Changes to a nanobody designed against spermidine synthase

Target, spermidine synthase from Betaproteobacteria: MATVLARDPPARAAEAATAVTLSEVDGVRYLHFGTEWVQGAMRLALPYRLELEYQQQMMAPLLFVPQPDQVLQLGLGAAALTKFCHRHLRRSRVLAVDIDRTVIRVARQWFALPRDDARLRVVEADAATFVRRAPASTDWLQVDLYDAQARGPVLDDADFYRACRAALRDGGVAAFNLFGRSLRPSLRAIEAAFGRRWLRLPRSAAGNTVVLAFCGAPVEWDTDALQVRAQKMERRFGLPALSWLRGLRSASARRLSLRSGLRMIL

Starting nanobody (VHH): QLQLVESGGGLVQAGGSLRLSCTASGSTYRMGWFRQGPGKEREFVASISSSGGSTYYVDSVKGRFTISRDNAKNTLYLQMNSLKSEDTAVYYCAATTNPESQGPDHWGKGTRVTVSS

Co-folded model of the target and the binder:
């Protein structure tokens, strides 16, 4: 077992309060933000693979909006979501936002984040400020905002979630990585912004709950078609999408019926 | 189910010392201490790697607090020296049983530390 520690010099008091360090175990490089807990991971031999379960779950929008034109990511981390979308969603433009320039530098230097190109842009900016200035701009919104206090999203109030909803184009979907807090207050804040138009994935083994929230006119899905799409995600990406589909829970805390011939309105 | 039980809290004069302990009912990976002061959100204090070879501290406690663990006893410690009134809080033991967790997935009930001037 080998641990690689990389530490940048402090730049400012607030920025310097979070040390960025790396560790490596069994061919996986881990990102840490001033604690021993994991904030990102990359398998060195397979840098575009989604190594952490919650990162895989953050691709659940593929079930409902399989061909986004625009993807906005709030929080870069080890760039796992960014690289996956850039590599595999070839018709999509990916925009990733992180407030911490050290995280951006580490992602490029140590986590194989490619340079910006025609379909990839990484911006140093405050997530709340950025998303408020981007109404109706994205088909997918992926929120993975980490707090050095081992909780996320850092922005967890109804006003932030309303800004997220406003940033979505009609028919768009947001995915929120929740951990480290009581779930109910976060769900209430999401519900205040999105109404009852949200689903949660099964809690990951590591303790994350990913929530999908939908914008625009209600859309009707055939449950057979969703199962076929989940099977396609498993074949193309190795994602356990059938398990997610079976485990989704609505705002009423009920599992979705997947019986043949049923329709689902979101 | 993994249980974490803290002990060692109490009332102490400013400048004094306390040692907190936390006994886990089974094996853990990363462990740490968090605290919640009156009217404040819970905040990170210190964390330690599974082997004990790597540690992190919030800046306000660096040089005063020392985190350690004894894996043979499944016990985590926090030695708190040069205590200040700002250190008054309920201190929580926290642990991860999944090495890939973004944060603790198990918590103790807490032990109260009161620092009087």
């Amino acid at each position: 077992m080998a641990t690689v520690l990389a530490r940048d010099p402090p730049a400012r008091a607030a920025e310097a309060a979070t040390a960025v360090t790396l560790s490596e175990v069994d061919g996986v490089r881990y990102l840490h933000f001033g604690t021993e807990w994991v904030q990102g991971a990359m398998r060195l031999a397979l840098p575009y693979r989604l190594e952490l379960e919650y990162q895989q779950q953050m691709m659940a929008p593929l079930l409902f909006v399989p061909q986004p034109d625009q993807v906005l990511q709030l929080g870069l981390g080890a760039a796992a979501l960014t690289k996956f979308c850039h590599r595999h969603l070839r018709r999509s433009r990916v925009l990733a936002v992180d407030i911490d320039r050290t995280v951006i530098r580490v992602a490029r230097q140590w986590f194989a984040l490619p340079r910006d190109d025609a379909r990839l842009r990484v911006v140093e900016a405050d997530a709340a400020t950025f998303v408020r200035r981007a109404p109706a701009s994205t088909d997918w919104l992926q929120v993975d905002l980490y707090d050095a206090q081992a909780r996320g999203p850092v922005l967890d109030d109804a006003d932030f979630y309303r800004a997220c909803r406003a940033a979505l184009r009609d028919g768009g979907v947001a995915a929120f990585n929740l951990f480290g807090r009581s779930l109910r207050p976060s769900l209430r804040a999401i519900e205040a912004a999105f109404g009852r138009r949200w689903l949660r994935l099964p809690r990951s083994a590591a303790g994350n709950t990913v929530v999908l929230a939908f914008c625009g006119a209600p859309v009707e899905w055939d449950t057979d078609a969703l199962q076929v799409r989940a099977q396609k995600m498993e074949r193309r990406f190795g994602l356990p999408a059938l398990s997610w589909l079976r485990g989704l829970r609505s705002a009423s805390a009920r599992r979705l019926s997947l019986r043949s011939g049923l329709r689902m309105i979101l | 189910q993994l249980q974490l039980v803290e002990s060692g809290g109490g009332l102490v004069q400013a400048g004094g010392s306390l040692r907190l302990s936390c006994t886990a009912s089974g094996s853990t990976y990363r462990m740490g201490w968090f605290r919640q002061g009156p009217g404040k959100e819970r905040e990170f204090v210190a964390s330690i790697s599974s082997s004990g070879g790597s540690t992190y501290y919030v800046d306000s406690v660096k040089g005063r607090f020392t985190i350690s663990r004894d894996n043979a006893k499944n016990t985590l410690y926090l030695q708190m020296n040069s205590l200040k009134s700002e250190d008054t809080a309920v201190y929580y033991c926290a642990a991860t049983t999944n090495p890939e967790s973004q944060g603790p997935d198990h918590w103790g009930k807490g032990t109260r530390v009161t620092v009087s001037s």

The site comprises the target loop from Gly34 to Val38, which presents Glu36 and Trp37, a polar patch formed by Gln39, Tyr54, Asn177 and Asn208, and neighbouring loops bearing Gln149 to Arg151 and Ala205 to Ala206. Residues are numbered sequentially along each chain, with no antibody numbering scheme. All structures and shifts in binding described here are computed, and none has been checked by experiment. Each step makes one change to the incumbent, the best design so far, and is compared with it.

Step 1 changes isoleucine 48 to aspartate, and predicted binding is reduced. Ile48 only grazes target Glu36, and Asp48 makes no lasting contact. The adjacent binder Ser47 loses its hydrogen bond to the Glu36 backbone and its packing against Glu36 and Trp37, while binder Gln102 gains contact with target Tyr146. A charge at this probably inward-facing position may disturb the strand that holds Ser47. The starting design remains the incumbent.

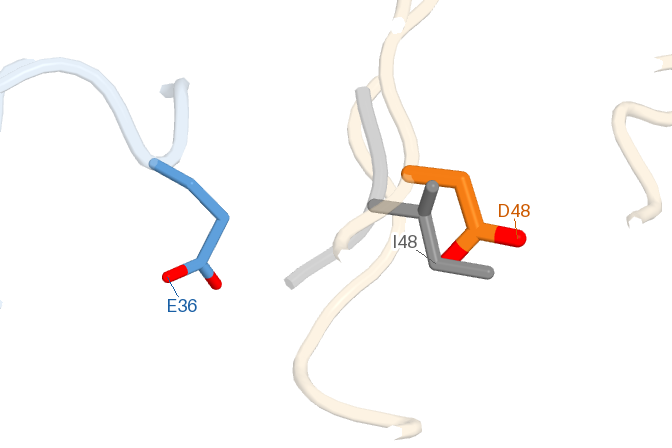
Isoleucine 48 to aspartate beside target Glu36, with the old side chain in gray, the new one in orange and the target in blue. Each close-up shows one of several predicted models, with close polar atoms joined by dashes; a bond that most other predictions lack is treated as absent in the text.

In step 2, serine 101 to valine is predicted to be strongly deleterious. Ser101, in the nanobody's third binding loop (CDR3), pairs backbone to backbone with target Val38 and hydrogen bonds to the backbone of target Ala206. Valine has no hydroxyl and adds a branch close to the main chain, which could upset both bonds. The variant cannot be placed reliably on the target, so this is an inference. Serine stays.

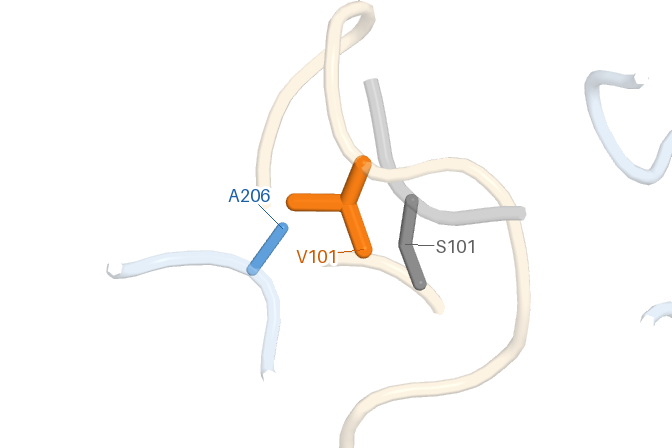
Serine 101 to valine, with target Ala206.

Step 3, threonine 96 to phenylalanine, is expected to reduce affinity. Thr96 lies at the base of CDR3 against target Trp37. No dependable complex emerges with phenylalanine, perhaps because its ring needs the space that Trp37 occupies. The change is dropped.

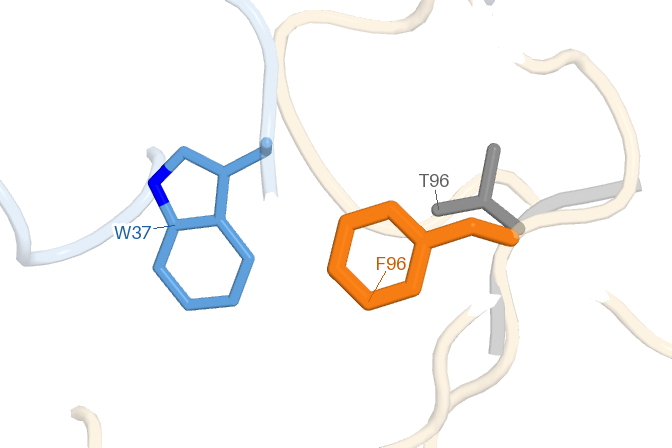
Threonine 96 to phenylalanine, with target Trp37.

With glycine 103 to isoleucine in step 4, predicted affinity decreases sharply. Gly103 lies at the edge of contact with target Trp37, Ala150 and Phe179, and the variant's binding geometry is uncertain. CDR3 may have no room for a side chain here, or may need a backbone shape that glycine adopts most easily. Glycine is retained.

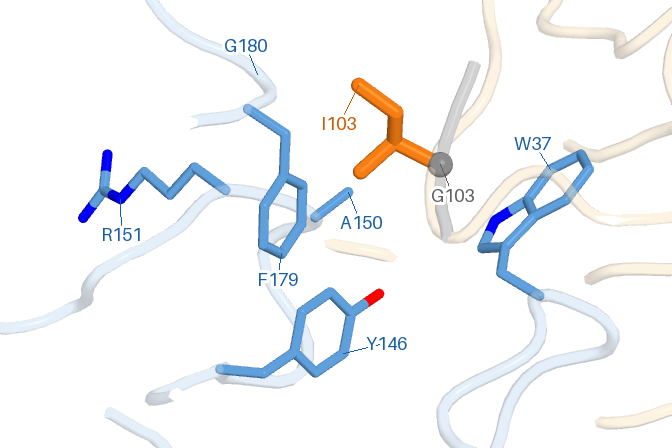
Glycine 103 to isoleucine among target Trp37, Tyr146, Ala150 and Phe179.

Step 5 changes tyrosine 56 to valine and leaves predicted binding essentially unchanged. Tyr56 hydrogen bonds to target Thr21 and rests against it and Gly34 to Glu36. Valine keeps only the Thr35 and Glu36 contacts, while binder Gln102 gains packing and a backbone hydrogen bond with target Tyr146. Either the ring's extra reach matters little or these gains offset its loss. The incumbent keeps tyrosine.

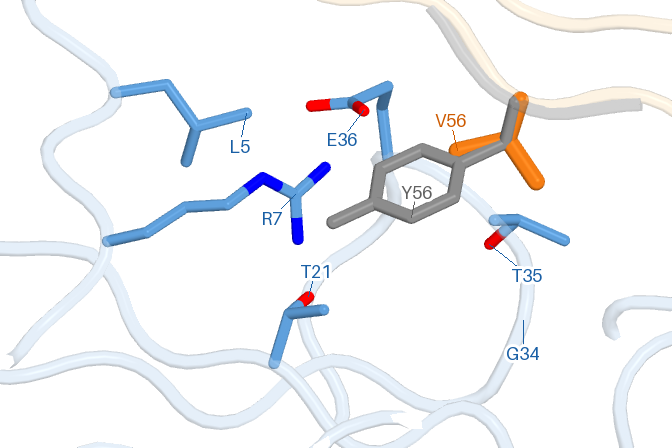
Tyrosine 56 to valine near target Thr21, Gly34, Thr35 and Glu36.

Predicted binding is greatly reduced in step 6 by glutamine 102 to phenylalanine. Gln102 reaches into the target's polar patch, hydrogen bonding to Tyr54, Asn177 and Asn208 and, through its backbone, to Gln39. It also lies against target Tyr54 and Phe179. The variant has no well-defined placement, plausibly because a phenyl ring adds bulk and cannot replace the amide's hydrogen bonds. The change is discarded.

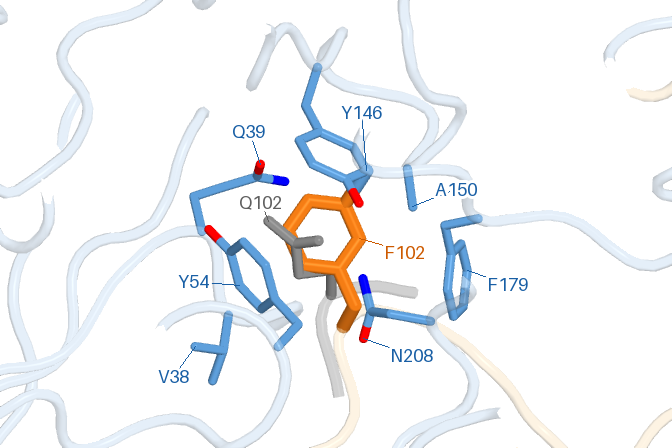
Glutamine 102 to phenylalanine among target Gln39, Tyr54, Phe179 and Asn208.

In step 7, asparagine 98 to aspartate is predicted to be neutral. These similarly shaped side chains both rest on target Ala206, suggesting that this CDR3 position tolerates a negative charge. Elsewhere, binder Gln102 gains packing and a backbone hydrogen bond with target Tyr146, and binder Phe44 stops packing against target Gln149. The starting design is still the incumbent.

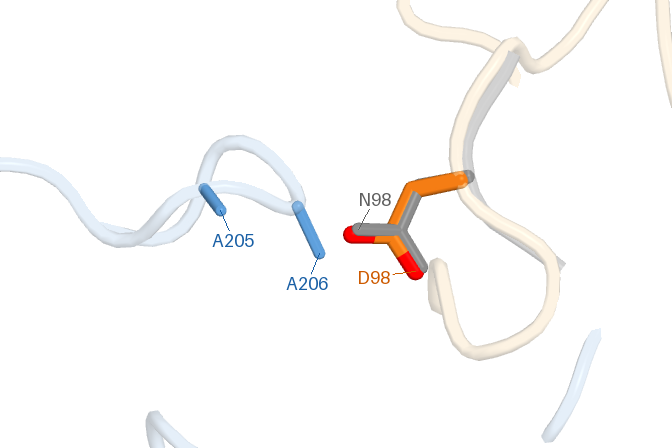
Asparagine 98 to aspartate, with target Ala205 and Ala206.

Step 8 changes asparagine 98 to histidine, and predicted affinity increases. Where asparagine meets only target Ala206, the histidine ring covers Ala205 as well. Broader packing over these small nonpolar residues probably explains the gain, which comes despite binder Gln102 losing its hydrogen bond to target Tyr54. The His98 design becomes the incumbent.

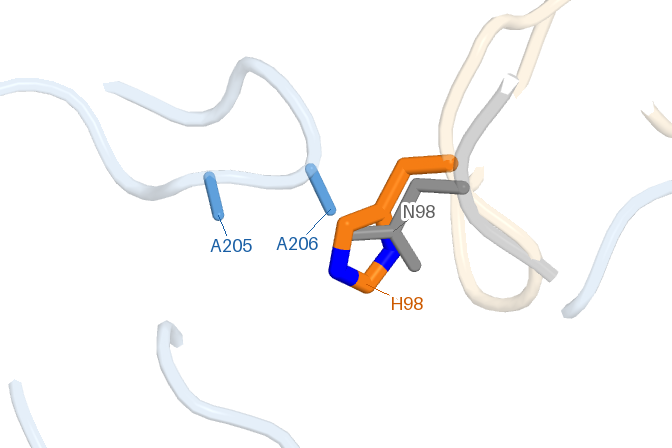
Asparagine 98 to histidine, with target Ala205 and Ala206.

Histidine 98 to tryptophan, in step 9, leaves predicted binding about the same. The larger ring covers the same target alanines and finds no further partner. Binder Arg30 gains a salt bridge to target Glu36 and Gln102 recovers its bond to target Tyr54, but binder Phe44 loses packing with target Gln149 and Ser101 its bond to target Ala206. These shifts may cancel. His98 stays.

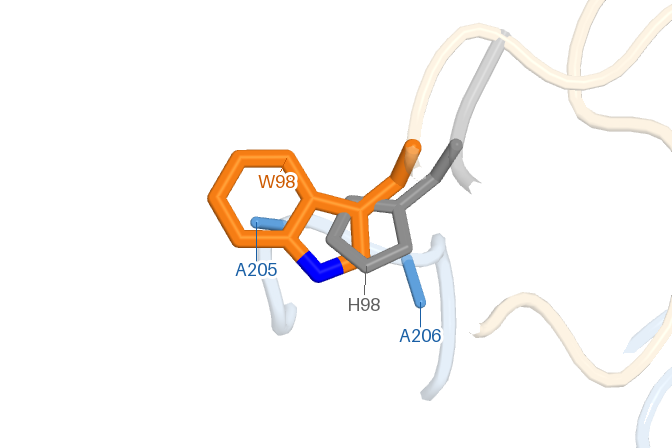
Histidine 98 to tryptophan, with target Ala205 and Ala206.

Step 10, serine 54 to lysine, is predicted to be deleterious. Ser54, in the second binding loop, hydrogen bonds to target Glu36. Despite its complementary charge, lysine merely lies against that residue and forms no salt bridge. Binder Ser47 also loses its hydrogen bond and packing with Glu36, and Tyr56 its bond to target Thr21. A short hydroxyl side chain seems to fit this network better, and serine is kept.

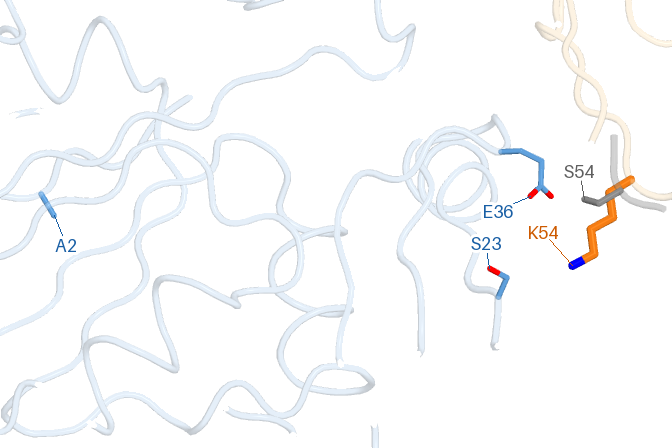
Serine 54 to lysine near target Ala2, Ser23 and Glu36.

Step 11 repeats threonine 96 to phenylalanine, now alongside His98, and predicted affinity decreases steeply. Threonine's contact with target Trp37 again gives way to a complex that cannot be modelled with confidence, consistent with crowding in both backgrounds. The incumbent stands.

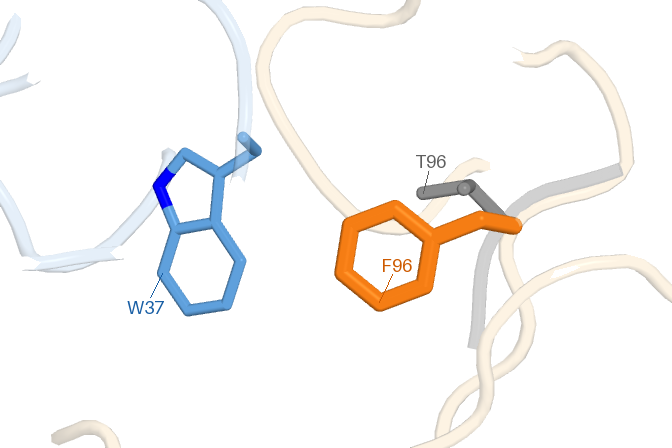
Threonine 96 to phenylalanine beside target Trp37.

In step 12, aspartate 105 to tryptophan is expected to reduce affinity greatly. Asp105, near the end of CDR3, only brushes target Ala206, and the variant has no reliable placement, so contacts do not explain the loss. An effect on the loop's shape is possible. Aspartate remains.

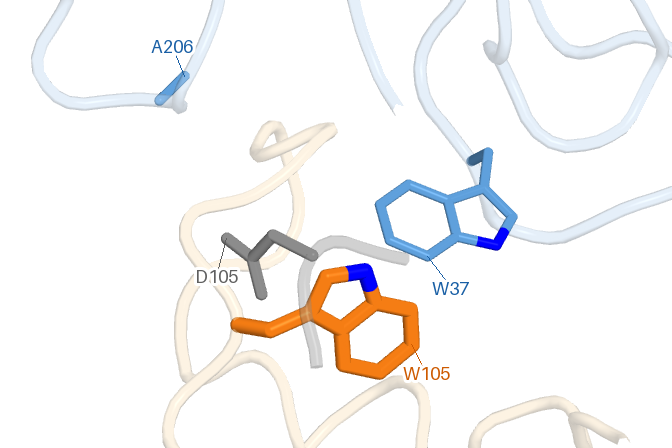
Aspartate 105 to tryptophan, with target Trp37 and Ala206.

Step 13 changes threonine 96 to serine, and predicted binding is greatly improved. Threonine simply sits against target Trp37, whereas serine hydrogen bonds to it. Removing the methyl group may let the hydroxyl approach the indole NH, and such a tight space would also account for both phenylalanine results. Binder Gln102 loses its packing against target Phe179. Ser96 joins His98 in the incumbent.

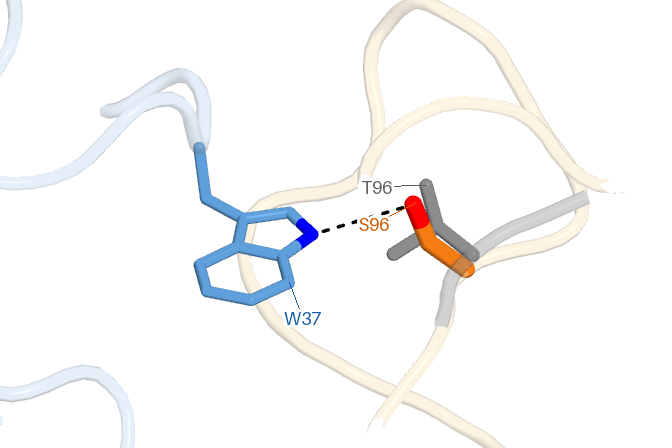
Threonine 96 to serine, with target Trp37.

Arginine 30 to isoleucine, in step 14, is expected to enhance affinity. Arg30, in the first binding loop, lies against target Glu36 and Trp37 and hydrogen bonds to the Glu36 backbone. Isoleucine gives up the bond but keeps the packing. Binder Ser101 and Gln102 now meet target Phe179, and binder Asp105 meets target Arg181. A compact hydrophobic neighbour may suit Trp37 and let CDR3 settle closer. Ile30 is carried forward.

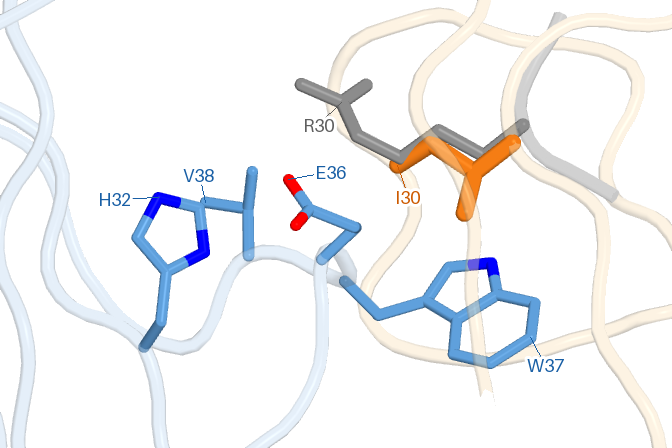
Arginine 30 to isoleucine near target His32, Glu36, Trp37 and Val38.

In step 15, tyrosine 56 to serine is predicted to be neutral. In this incumbent, Tyr56 rests on target Gly34 and Thr35. Serine keeps the Thr35 contact and adds a hydrogen bond to target Glu36. Together with the valine result, this suggests that the ring is dispensable. The change is not adopted.

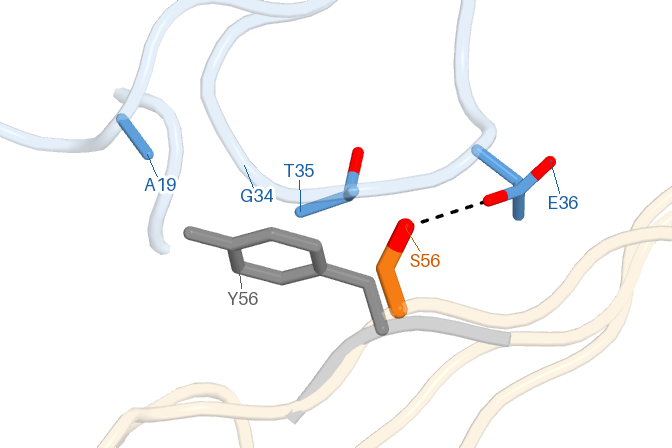
Tyrosine 56 to serine near target Ala19, Gly34, Thr35 and Glu36.

The best design combines asparagine 98 to histidine, threonine 96 to serine and arginine 30 to isoleucine. Its predicted binding is greatly improved over the start, and its interface is modelled with confidence.

Final nanobody: QLQLVESGGGLVQAGGSLRLSCTASGSTYIMGWFRQGPGKEREFVASISSSGGSTYYVDSVKGRFTISRDNAKNTLYLQMNSLKSEDTAVYYCAASTHPESQGPDHWGKGTRVTVSS

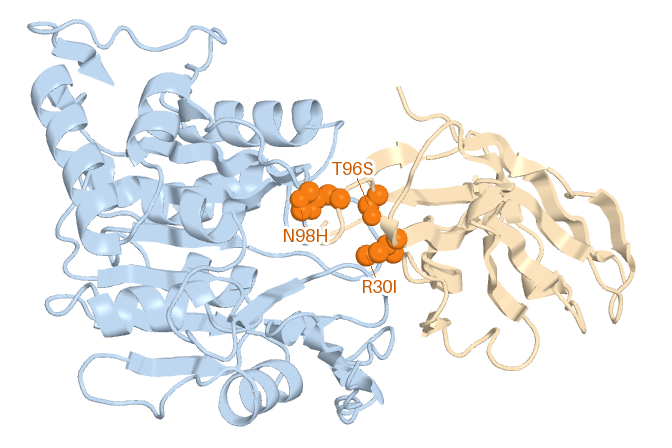
The final complex, with the target in pale blue, the nanobody in pale orange and the changed side chains as orange spheres.

The predictions favor a binder that surrounds target Trp37 without crowding it, using a small hydrogen-bonding side chain at 96, a compact hydrophobic one at 30, and packing from Phe34 and Pro104. Binder Ser47 and Ser54 supply short polar contacts to target Glu36. In CDR3, the predictions favor keeping Ser101 against the target backbone and Gln102 in the polar patch, with a ring at 98 over target Ala205 and Ala206, where histidine is enough. Binder position 56 accepts tyrosine, valine or serine. The changes to avoid are bulkier hydrophobic residues at 96, 101, 102, 103 and 105, aspartate at 48 and lysine at 54.